Scientist: The target is an HTH luxR-type domain-containing protein from the Terrabacteria group. Its sequence is: MRGTVEGQSFVDPNVAGKLLSGYAAVSAPQPTATHYHLSEREGDILRLLAQGLSNADIAAQLFLTEGTVRNYTSEIFKKLGVSDRTQAAVVALKFGLVEI

The starting design is a 93-residue minibinder: SDELEEERRELRRLIRRLAMSDESEEEKREIREEIIRKMEKLIELIKKMGNPDERERFKERLDFRIDIFLYVLSQDGEDGIEEVKDIRRRLNN

Modelled complex:
């Protein structure tokens, strides 16, 4: 059952940090965007925001409006259990969702 | 521009390493110091750019990396936070 933390929120930075601190070095490769139930478009947007692109840059690159990008990022935040763009970028970096 | 992109890639790699590290405080301190040196180098490179639109774009990207780094620092204590705030001031000066 995936809800081992049901009733727990992923939006608190301290909760996100504690989840990541349990991540062992001997673990299998980092989880993918599928682990967080991100769509392909959401994964693309997360990659770009974690690279430091502004919503305006993301919108221009993907041929979307800034408002549409903000809507996607809000949904991404909910799925990652984070409350803002900085936290989302940290999760993306920690789990290897960003290609270097 | 190639030097700038290489330094940005290395900065991302170091921040990820720090965020994932459960290593000694000494090792964490060394990684933090290297990140700070990379940020200072990036500030120098950005300020030398002749194109003001490009300069502003790269300032915004580095400013976001500073946000990420500050968040990572706050999760493991507050060592280095004031130094990084000084770097942000210099970036935006």
């Amino acid at each position: 059952m995936r809800g081992t933390v049901e009733g727990q929120s992923f939006v608190d930075p301290n909760v996100a940090g504690k989840l990541l601190s349990g991540y062992a070095a001997v673990s299998a490769p980092q989880p993918t965007a599928t682990h967080y139930h991100l769509s392909e478009r959401e994964g693309d947007i997360l990659r770009l925001l974690a690279q430091g692109l502004s919503n305006a840059d993301i919108a221009a690159q993907l041929f979307l409006t800034e408002g549409t990008v903000r809507n996607y990022t809000s949904e991404i935040f909910k799925k990652l259990g984070v409350s803002d763009r900085t936290q989302a970028a940290v999760v993306a970096l920690k789990f290897g969702l960003v290609e270097i | 521009s190639d030097e700038l992109e290489e330094e940005r890639r290395e900065l991302r790699r170091l921040i990820r390493r720090l965020a994932m590290s459960d290593e000694s405080e000494e090792e964490k301190r060394e990684i933090r110091e290297e990140i700070i040196r990379k940020m200072e180098k990036l500030i120098e490179l950005i300020k030398k750019m002749g194109n003001p639109d490009e300069r502003e774009r790269f300032k915004e990207r580095l400013d976001f990396r500073i946000d990420i780094f500050l968040y990572v620092l706050s999760q493991d204590g507050e060592d280095g936070i004031e130094e990084v705030k000084d770097i942000r001031r210099r970036l935006n000066n």

Where do they meet?

Colleague: At a mostly helical site. Binder helix 1 lies against the target's Leu93 and Lys94, while helix 3 reaches from target Ala50 and Gly52 to the stretch between Arg85 and Val90. Every structure and effect on binding here is a computed estimate, with nothing measured. Each candidate is compared with its parent, the best design so far.

Scientist: Take M20T, F64Q and I68W together. Binder Met20 rests on target Lys94, Phe64 on Gly52, Arg85, Thr86 and Ala89, and Ile68 on Ala89. Is this a gain or a loss for binding?

Colleague: A large predicted loss, so the parent stays. The candidate has no reliable placement on the target. Losing the ring at 64 or crowding 68 could be responsible, but the substitutions can't be separated.

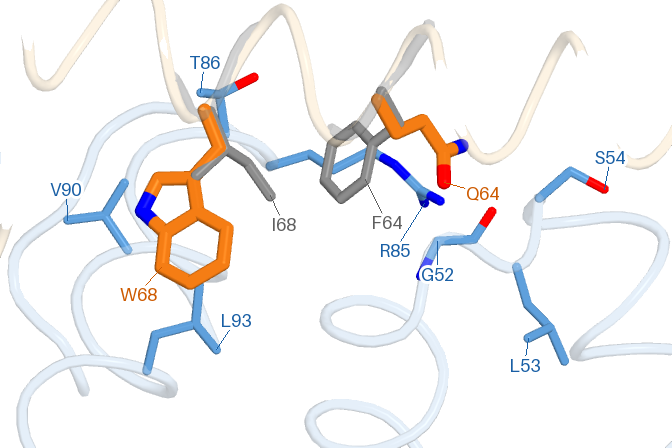
F64Q and I68W overlaid on the parent's pose, with old side chains gray, new ones orange and target residues, including Gly52, Thr86 and Val90, blue. These views use one predicted model apiece and draw its polar contacts as dashes; the text follows the consensus of the predictions, so the two can differ.

Scientist: Binder Arg12 grazes target Ile100, and Arg61 grazes Gly52 and Leu53, beside the patch Phe64 covers. Can a candidate with R12F, R61M and F64P out-bind the parent?

Colleague: No, it is predicted to fall far short, with no dependable docking. Proline removes the aromatic ring and probably distorts helix 3, though the other substitutions may contribute.

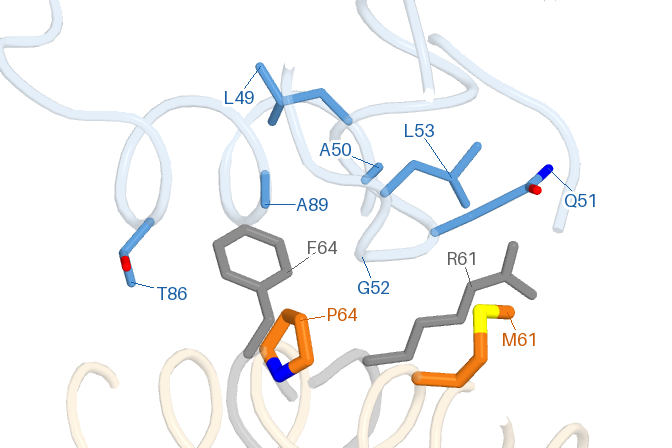
F64P and R61M near target Gly52, Leu53, Thr86 and Ala89.

Scientist: How would R8S, A19E and I68F change the interaction? Binder Arg8 brushes target Gln51, Ala19 sits against Lys94, and Ile68 against Ala89.

Colleague: They are expected to weaken it greatly, and the binding position becomes uncertain. An aromatic at 68 is again a suspect, but it isn't isolated here.

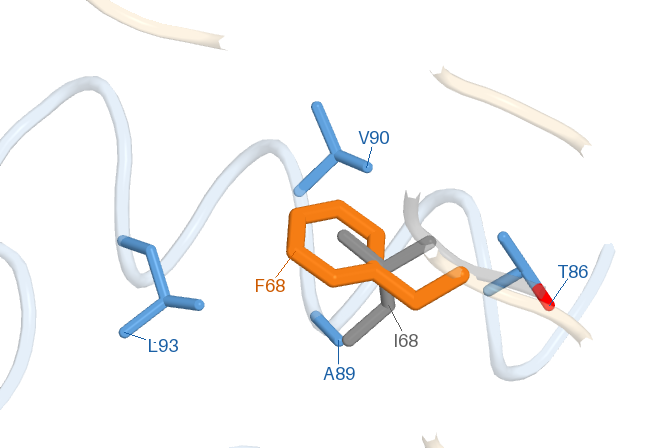
I68F near target Thr86, Ala89, Val90 and Leu93.

Scientist: Binder Arg16 lies against target Leu93 and hydrogen-bonds to its backbone. Is R16W an upgrade?

Colleague: No, a steep predicted downgrade, without a trustworthy pose. A rigid, bulky indole probably can't follow arginine's path to that backbone.

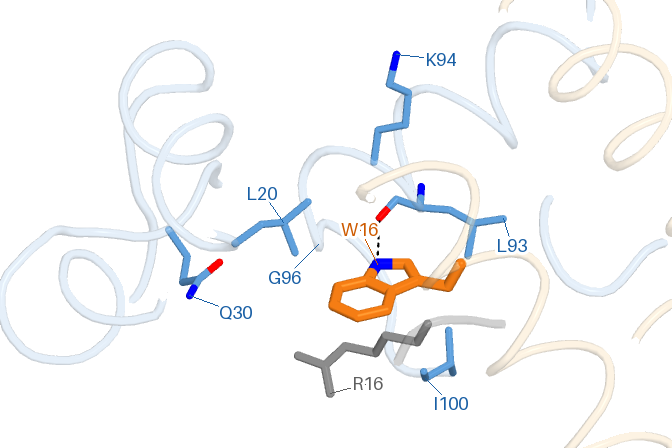
R16W near target Leu93, Lys94, Gly96 and Ile100.

Scientist: Binder Gln75, on helix 3, has no lasting contact with the target. Does Q75F enhance binding?

Colleague: No, it reduces predicted binding and leaves the placement unsettled. With no contact to lose, the cause is unclear.

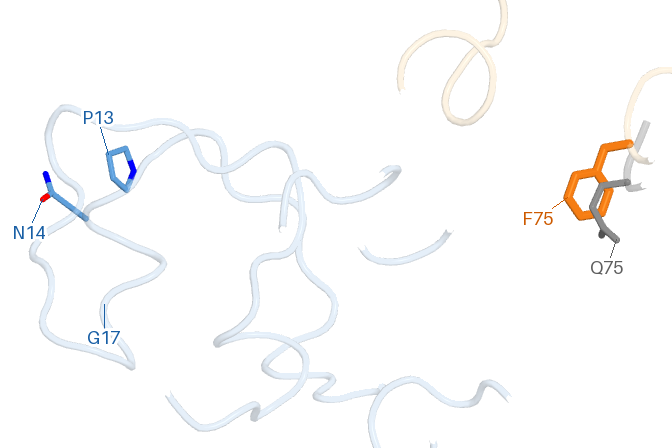
Q75F with target Pro13, Asn14 and Gly17.

Scientist: And Q75E, at that same unengaged glutamine: gain or loss, in your view?

Colleague: Seemingly neither; the prediction is a wash, and the starting design remains the parent. Glutamate finds no steady partner either. Binder Ala19 loses its contact with target Lys94 at no evident cost.

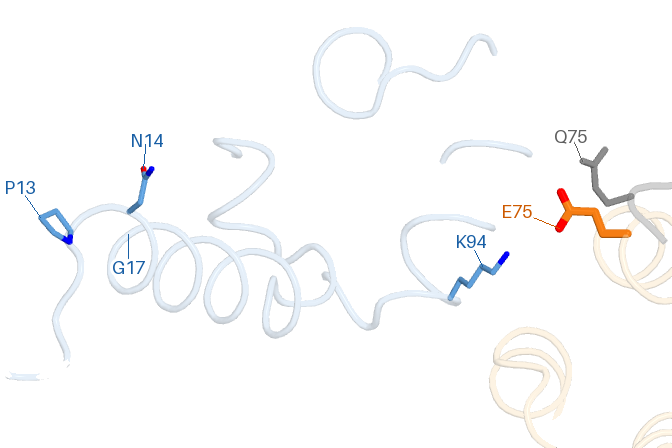
Q75E with target Pro13, Asn14, Gly17 and Lys94.

Scientist: Binder Tyr71, on helix 3, covers target Thr86, Gln87 and Val90. Can Y71S out-bind the parent?

Colleague: No, it ties in the predictions, so tyrosine stays. Serine only skims Thr86 and Val90, which suggests the ring contributes less than its contacts imply.

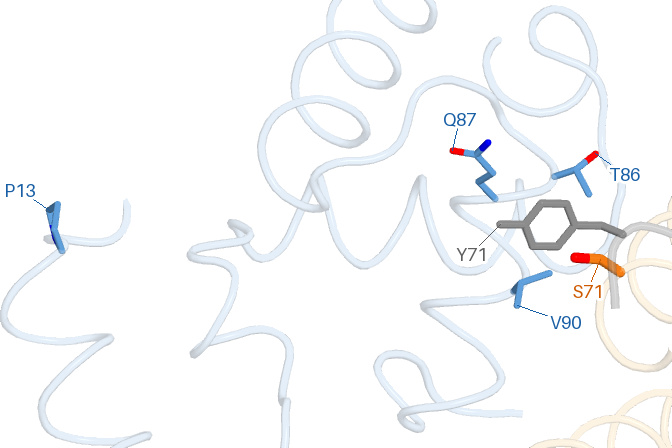
Y71S near target Thr86, Gln87 and Val90.

Scientist: Binder Arg65, also on helix 3, hydrogen-bonds to the backbone of target Ala50. How would R65E change the interaction?

Colleague: It is predicted to strengthen it greatly, and this becomes the parent. Glu65 itself only brushes target Gln51. Elsewhere, binder Arg8 gains a hydrogen bond to Gln51's backbone, while Arg9 settles on target Ile100 and Arg61 on Gly52. Removing one positive charge from an arginine-rich face may let the others seat better.

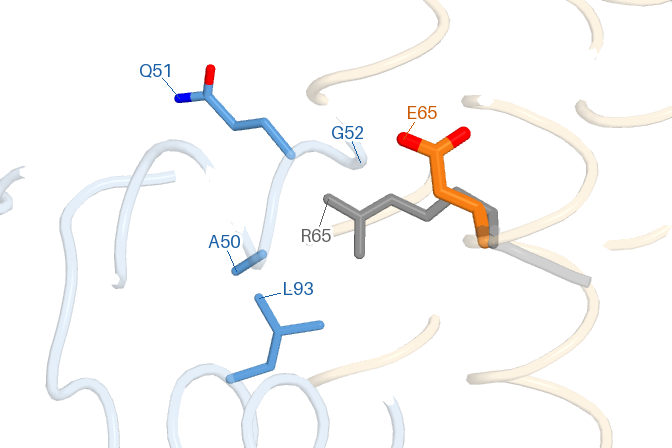
R65E near target Ala50, Gln51, Gly52 and Leu93.

Scientist: In this parent, binder Arg13 rests on target Ile100, Arg16 holds Leu93 and its backbone, and Arg61 lies over Gly52 and Leu53. Is combining R13H, R16Y and R61K an upgrade?

Colleague: No, a large computed downgrade. Tyr16 still meets Leu93 but lacks the hydrogen bond. His13 only grazes Ile100, Lys61 only grazes Gly52, and binder Arg9 lets go of Ile100. The loosening probably adds up, with no single culprit identifiable.

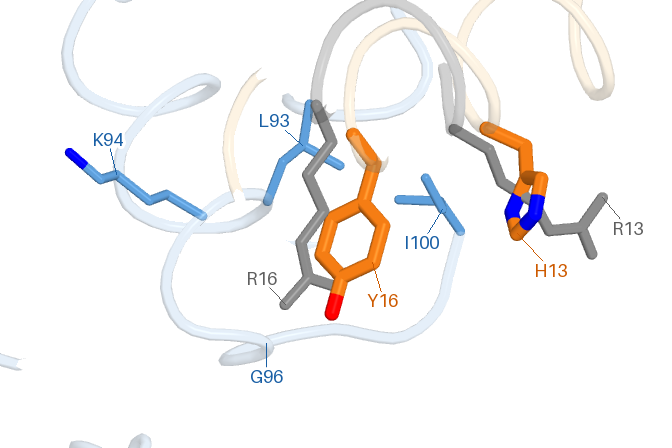
R16Y and R13H near target Leu93, Lys94 and Ile100.

Scientist: Do R16K, R61A and E65N enhance binding? They replace the same binder arginines on target Leu93 and the Gly52 loop, plus the glutamate brushing Gln51.

Colleague: No, they sharply reduce modelled binding. Lys16 lies on Leu93 and Ile100 without the hydrogen bond, Ala61 scarcely reaches Gly52, and Asn65 has no steady partner. Binder Arg8, Arg9 and Ile68 also lose their respective holds on Gln51, Ile100 and Leu93. Much of what came with R65E is undone, which may explain the drop.

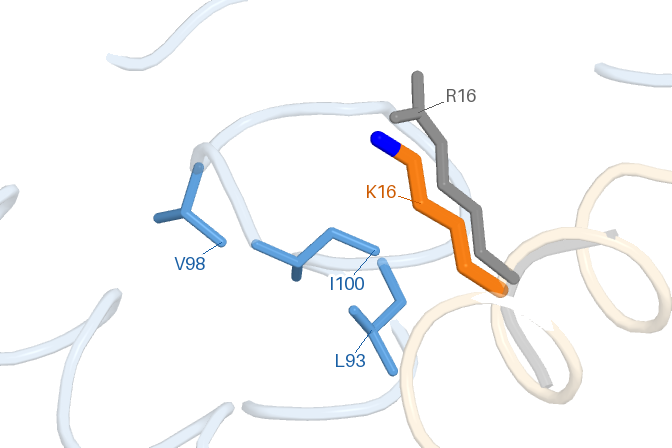
R16K near target Leu93, Val98 and Ile100, with the parent overlaid on the candidate's pose.

Scientist: What about R61I alone, replacing the binder arginine over target Gly52 and Leu53? Gain or loss?

Colleague: A predicted gain, carried forward with Glu65. Ile61 keeps only Gly52, and binder Ile68 leaves target Leu93, but binder Arg12 now rests on Ile100 and binder Arg57 on target Asp57. A compact hydrophobic side chain may suit the exposed glycine backbone and let neighbours move in.

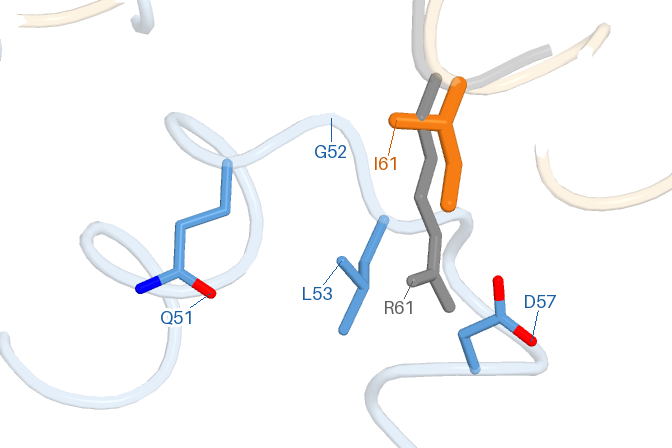
R61I near target Gln51, Gly52, Leu53 and Asp57.

Scientist: Binder Phe64 now nestles among target Leu49, Gly52, Arg85, Thr86 and Ala89. Can F64L out-bind the parent?

Colleague: No, it falls far short in the predictions, and no convincing complex emerges. Leucine is hydrophobic too, so the ring's size and flatness probably matter. That fits the glutamine and proline candidates as well.

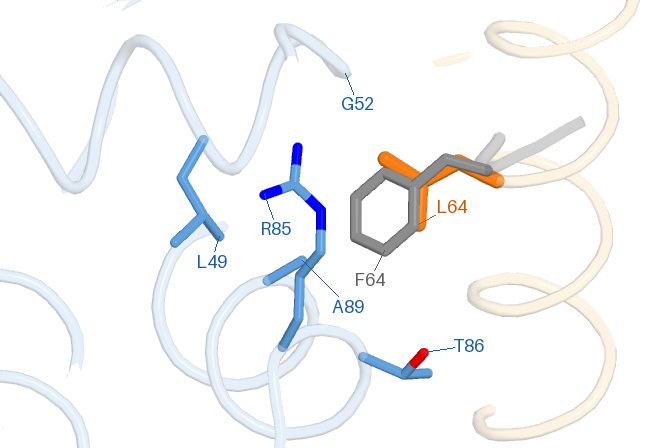
F64L among target Leu49, Gly52, Arg85, Thr86 and Ala89.

Scientist: How would R16Q change the interaction, given binder Arg16's packing and backbone hydrogen bond at target Leu93?

Colleague: As modelled, it likely wouldn't, so arginine stays. Gln16 keeps both and adds target Ile100, though binder Arg9 loses Ile100 and Arg12 loses Leu93. Charge seems dispensable here. Glutamine makes the bond that tyrosine and lysine miss, without tryptophan's bulk.

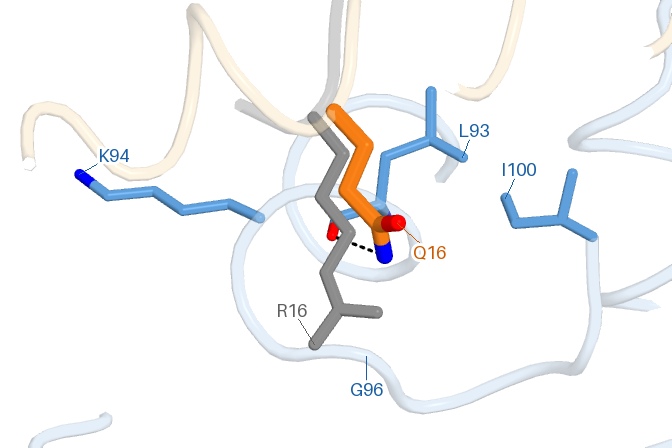
R16Q near target Leu93, Lys94, Gly96 and Ile100.

Scientist: Is the candidate with M20Q, R32I and Q75A an upgrade? Binder Met20 leans on target Lys94, while binder Arg32, on helix 2, and Gln75 make no consistent contact.

Colleague: More of a predicted sidegrade, and it isn't kept. Gln20 stays against Lys94 and adds a hydrogen bond to its backbone, Ile32 and Ala75 remain unengaged, and binder Arg12 loses target Leu93. An extra hydrogen bond apparently needn't bring a net benefit.

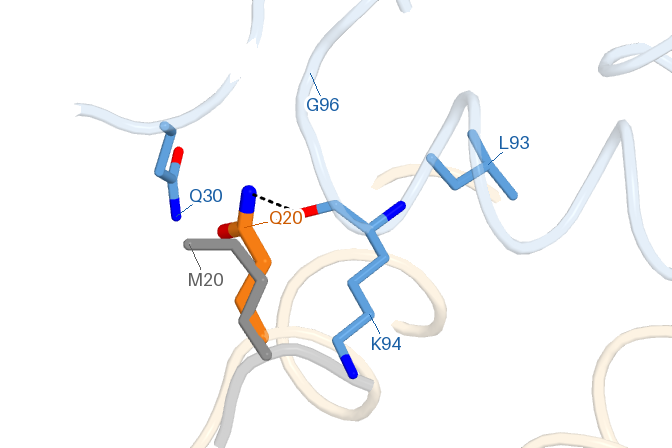
M20Q near target Leu93, Lys94 and Gly96.

Scientist: Binder Arg12, on helix 1, spans target Gln51, Leu93 and Ile100. Does R12H enhance binding?

Colleague: No, predicted binding drops steeply. His12 retains only Ile100, and binder Arg9, Arg57 and Ile61 lose their respective contacts with target Ile100, Asp57 and Gly52. Arginine's reach probably bridges the site and helps seat both helices, which the shorter histidine can't do.

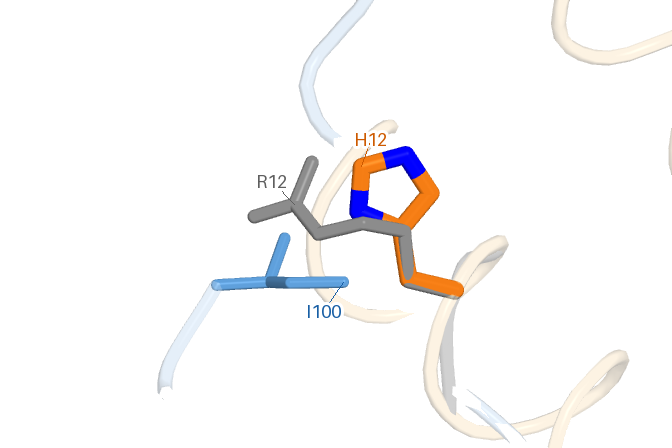
R12H near target Ile100, with the parent overlaid on the candidate's pose.

Scientist: Binder Arg9 and Arg13 both lie against target Ile100, and binder Ile15 lightly touches Leu93. Are R9K, R13P and I15A together a gain or a loss?

Colleague: A heavy computed loss. Lys9 and Pro13 disengage, while Ala15 still skims Leu93. Binder Arg12 gains a hydrogen bond to target Ala50's backbone and Ile68 meets Val90, but Arg8 and Arg12 lose Gln51, and Arg57 loses target Asp57. Proline may disrupt helix 1, though its effect isn't isolated.

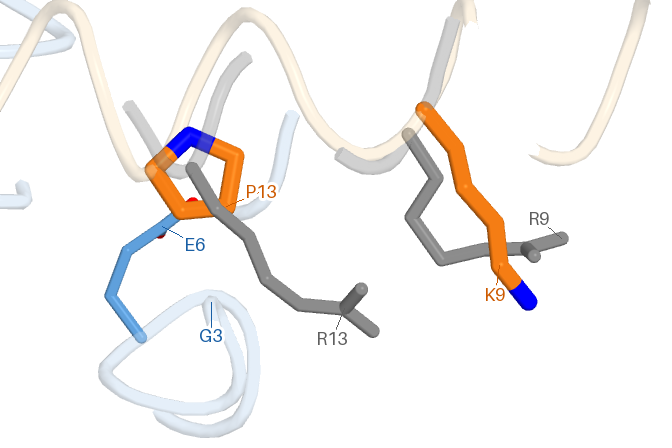
R13P and R9K with target Gly3 and Glu6, the parent overlaid on the candidate's pose.

Scientist: Can M20Q, E65H and I68V together out-bind the parent? There, binder Met20 rests on target Lys94, Glu65 brushes Gln51, and Ile68 sits on Ala89.

Colleague: Yes, they are predicted to, and this becomes the parent. Gln20 lies against Lys94 and bonds to its backbone. His65 rests on Gln51 and hydrogen-bonds to target Ala50's backbone. Val68 lightly touches target Thr86, Ala89, Val90 and Leu93, while binder Arg12 loses Leu93. Histidine may recover Arg65's bond without its full positive charge, and valine may ease the fit, but no one substitution can take the credit.

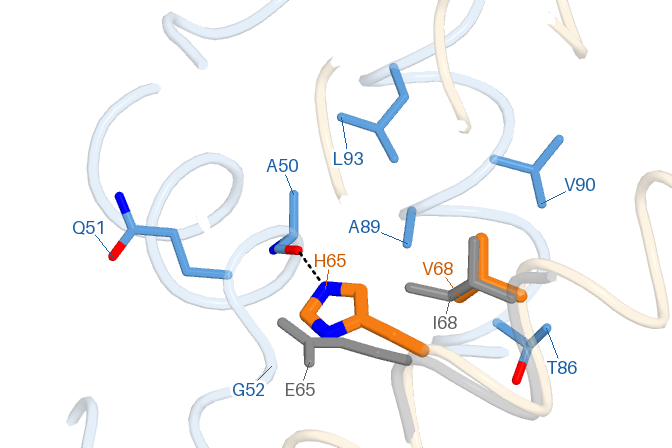
I68V and E65H near target Ala50, Gln51, Ala89 and Leu93.

Scientist: Binder Val68 makes only those light contacts along the target helix. Is V68Y an upgrade?

Colleague: No, a severe predicted downgrade, with no reliable docking. There is probably too little room for a ring, consistent with the tryptophan and phenylalanine candidates at this position.

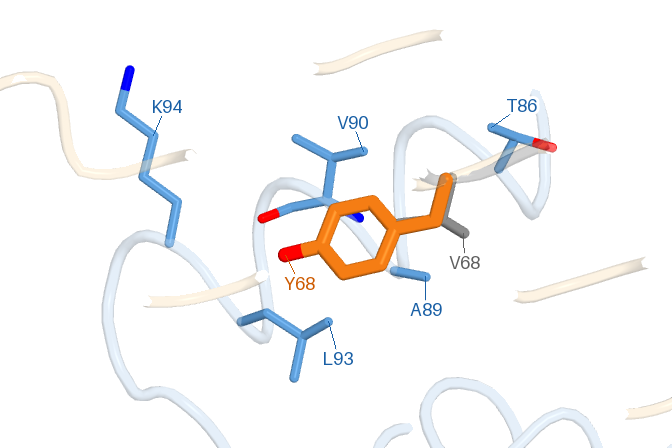
V68Y overlaid on the parent's pose, near target Thr86, Ala89, Val90 and Leu93.

Scientist: Which design comes out best overall?

Colleague: The one carrying M20Q, R61I, R65H and I68V, with position 65 reached by way of glutamate. It is predicted to bind far better than the start, with a confidently modelled interface. Its sequence is: SDELEEERRELRRLIRRLAQSDESEEEKREIREEIIRKMEKLIELIKKMGNPDERERFKEILDFHIDVFLYVLSQDGEDGIEEVKDIRRRLNN

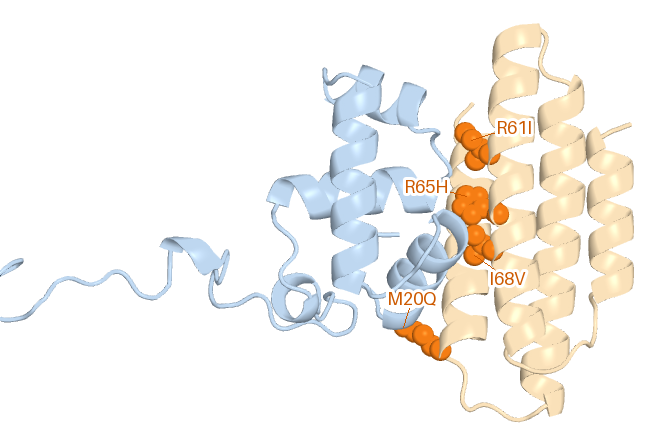
The whole final complex, with the target pale blue, the binder pale orange and side chains that differ from the start as orange spheres.

Scientist: So what does this target want from a binder?

Colleague: On binder helix 3, the predictions favor phenylalanine at 64, between target Gly52 and the helix bearing Arg85, Thr86 and Ala89. Around it, they favor isoleucine at 61 and a modest aliphatic side chain at 68. At 65, glutamate beats arginine, and histidine features in the best combination. In that design, binder Arg57 also forms a salt bridge with target Asp57.

On helix 1, they favor long polar side chains: Arg12 bridging target Gln51 and Ile100, supported by Arg8 and Arg9, and arginine or glutamine at 16 against Leu93. Arg16's backbone bond is absent from the final complex, so a slender shape may matter as much as bonding. Methionine or glutamine at 20 can cover target Lys94, and binder position 71 tolerates serine.

The predictions argue against aromatics at binder positions 16, 68 and 75, against replacing Phe64 or shortening Arg12 to histidine, and, less directly, against proline in either contacting helix.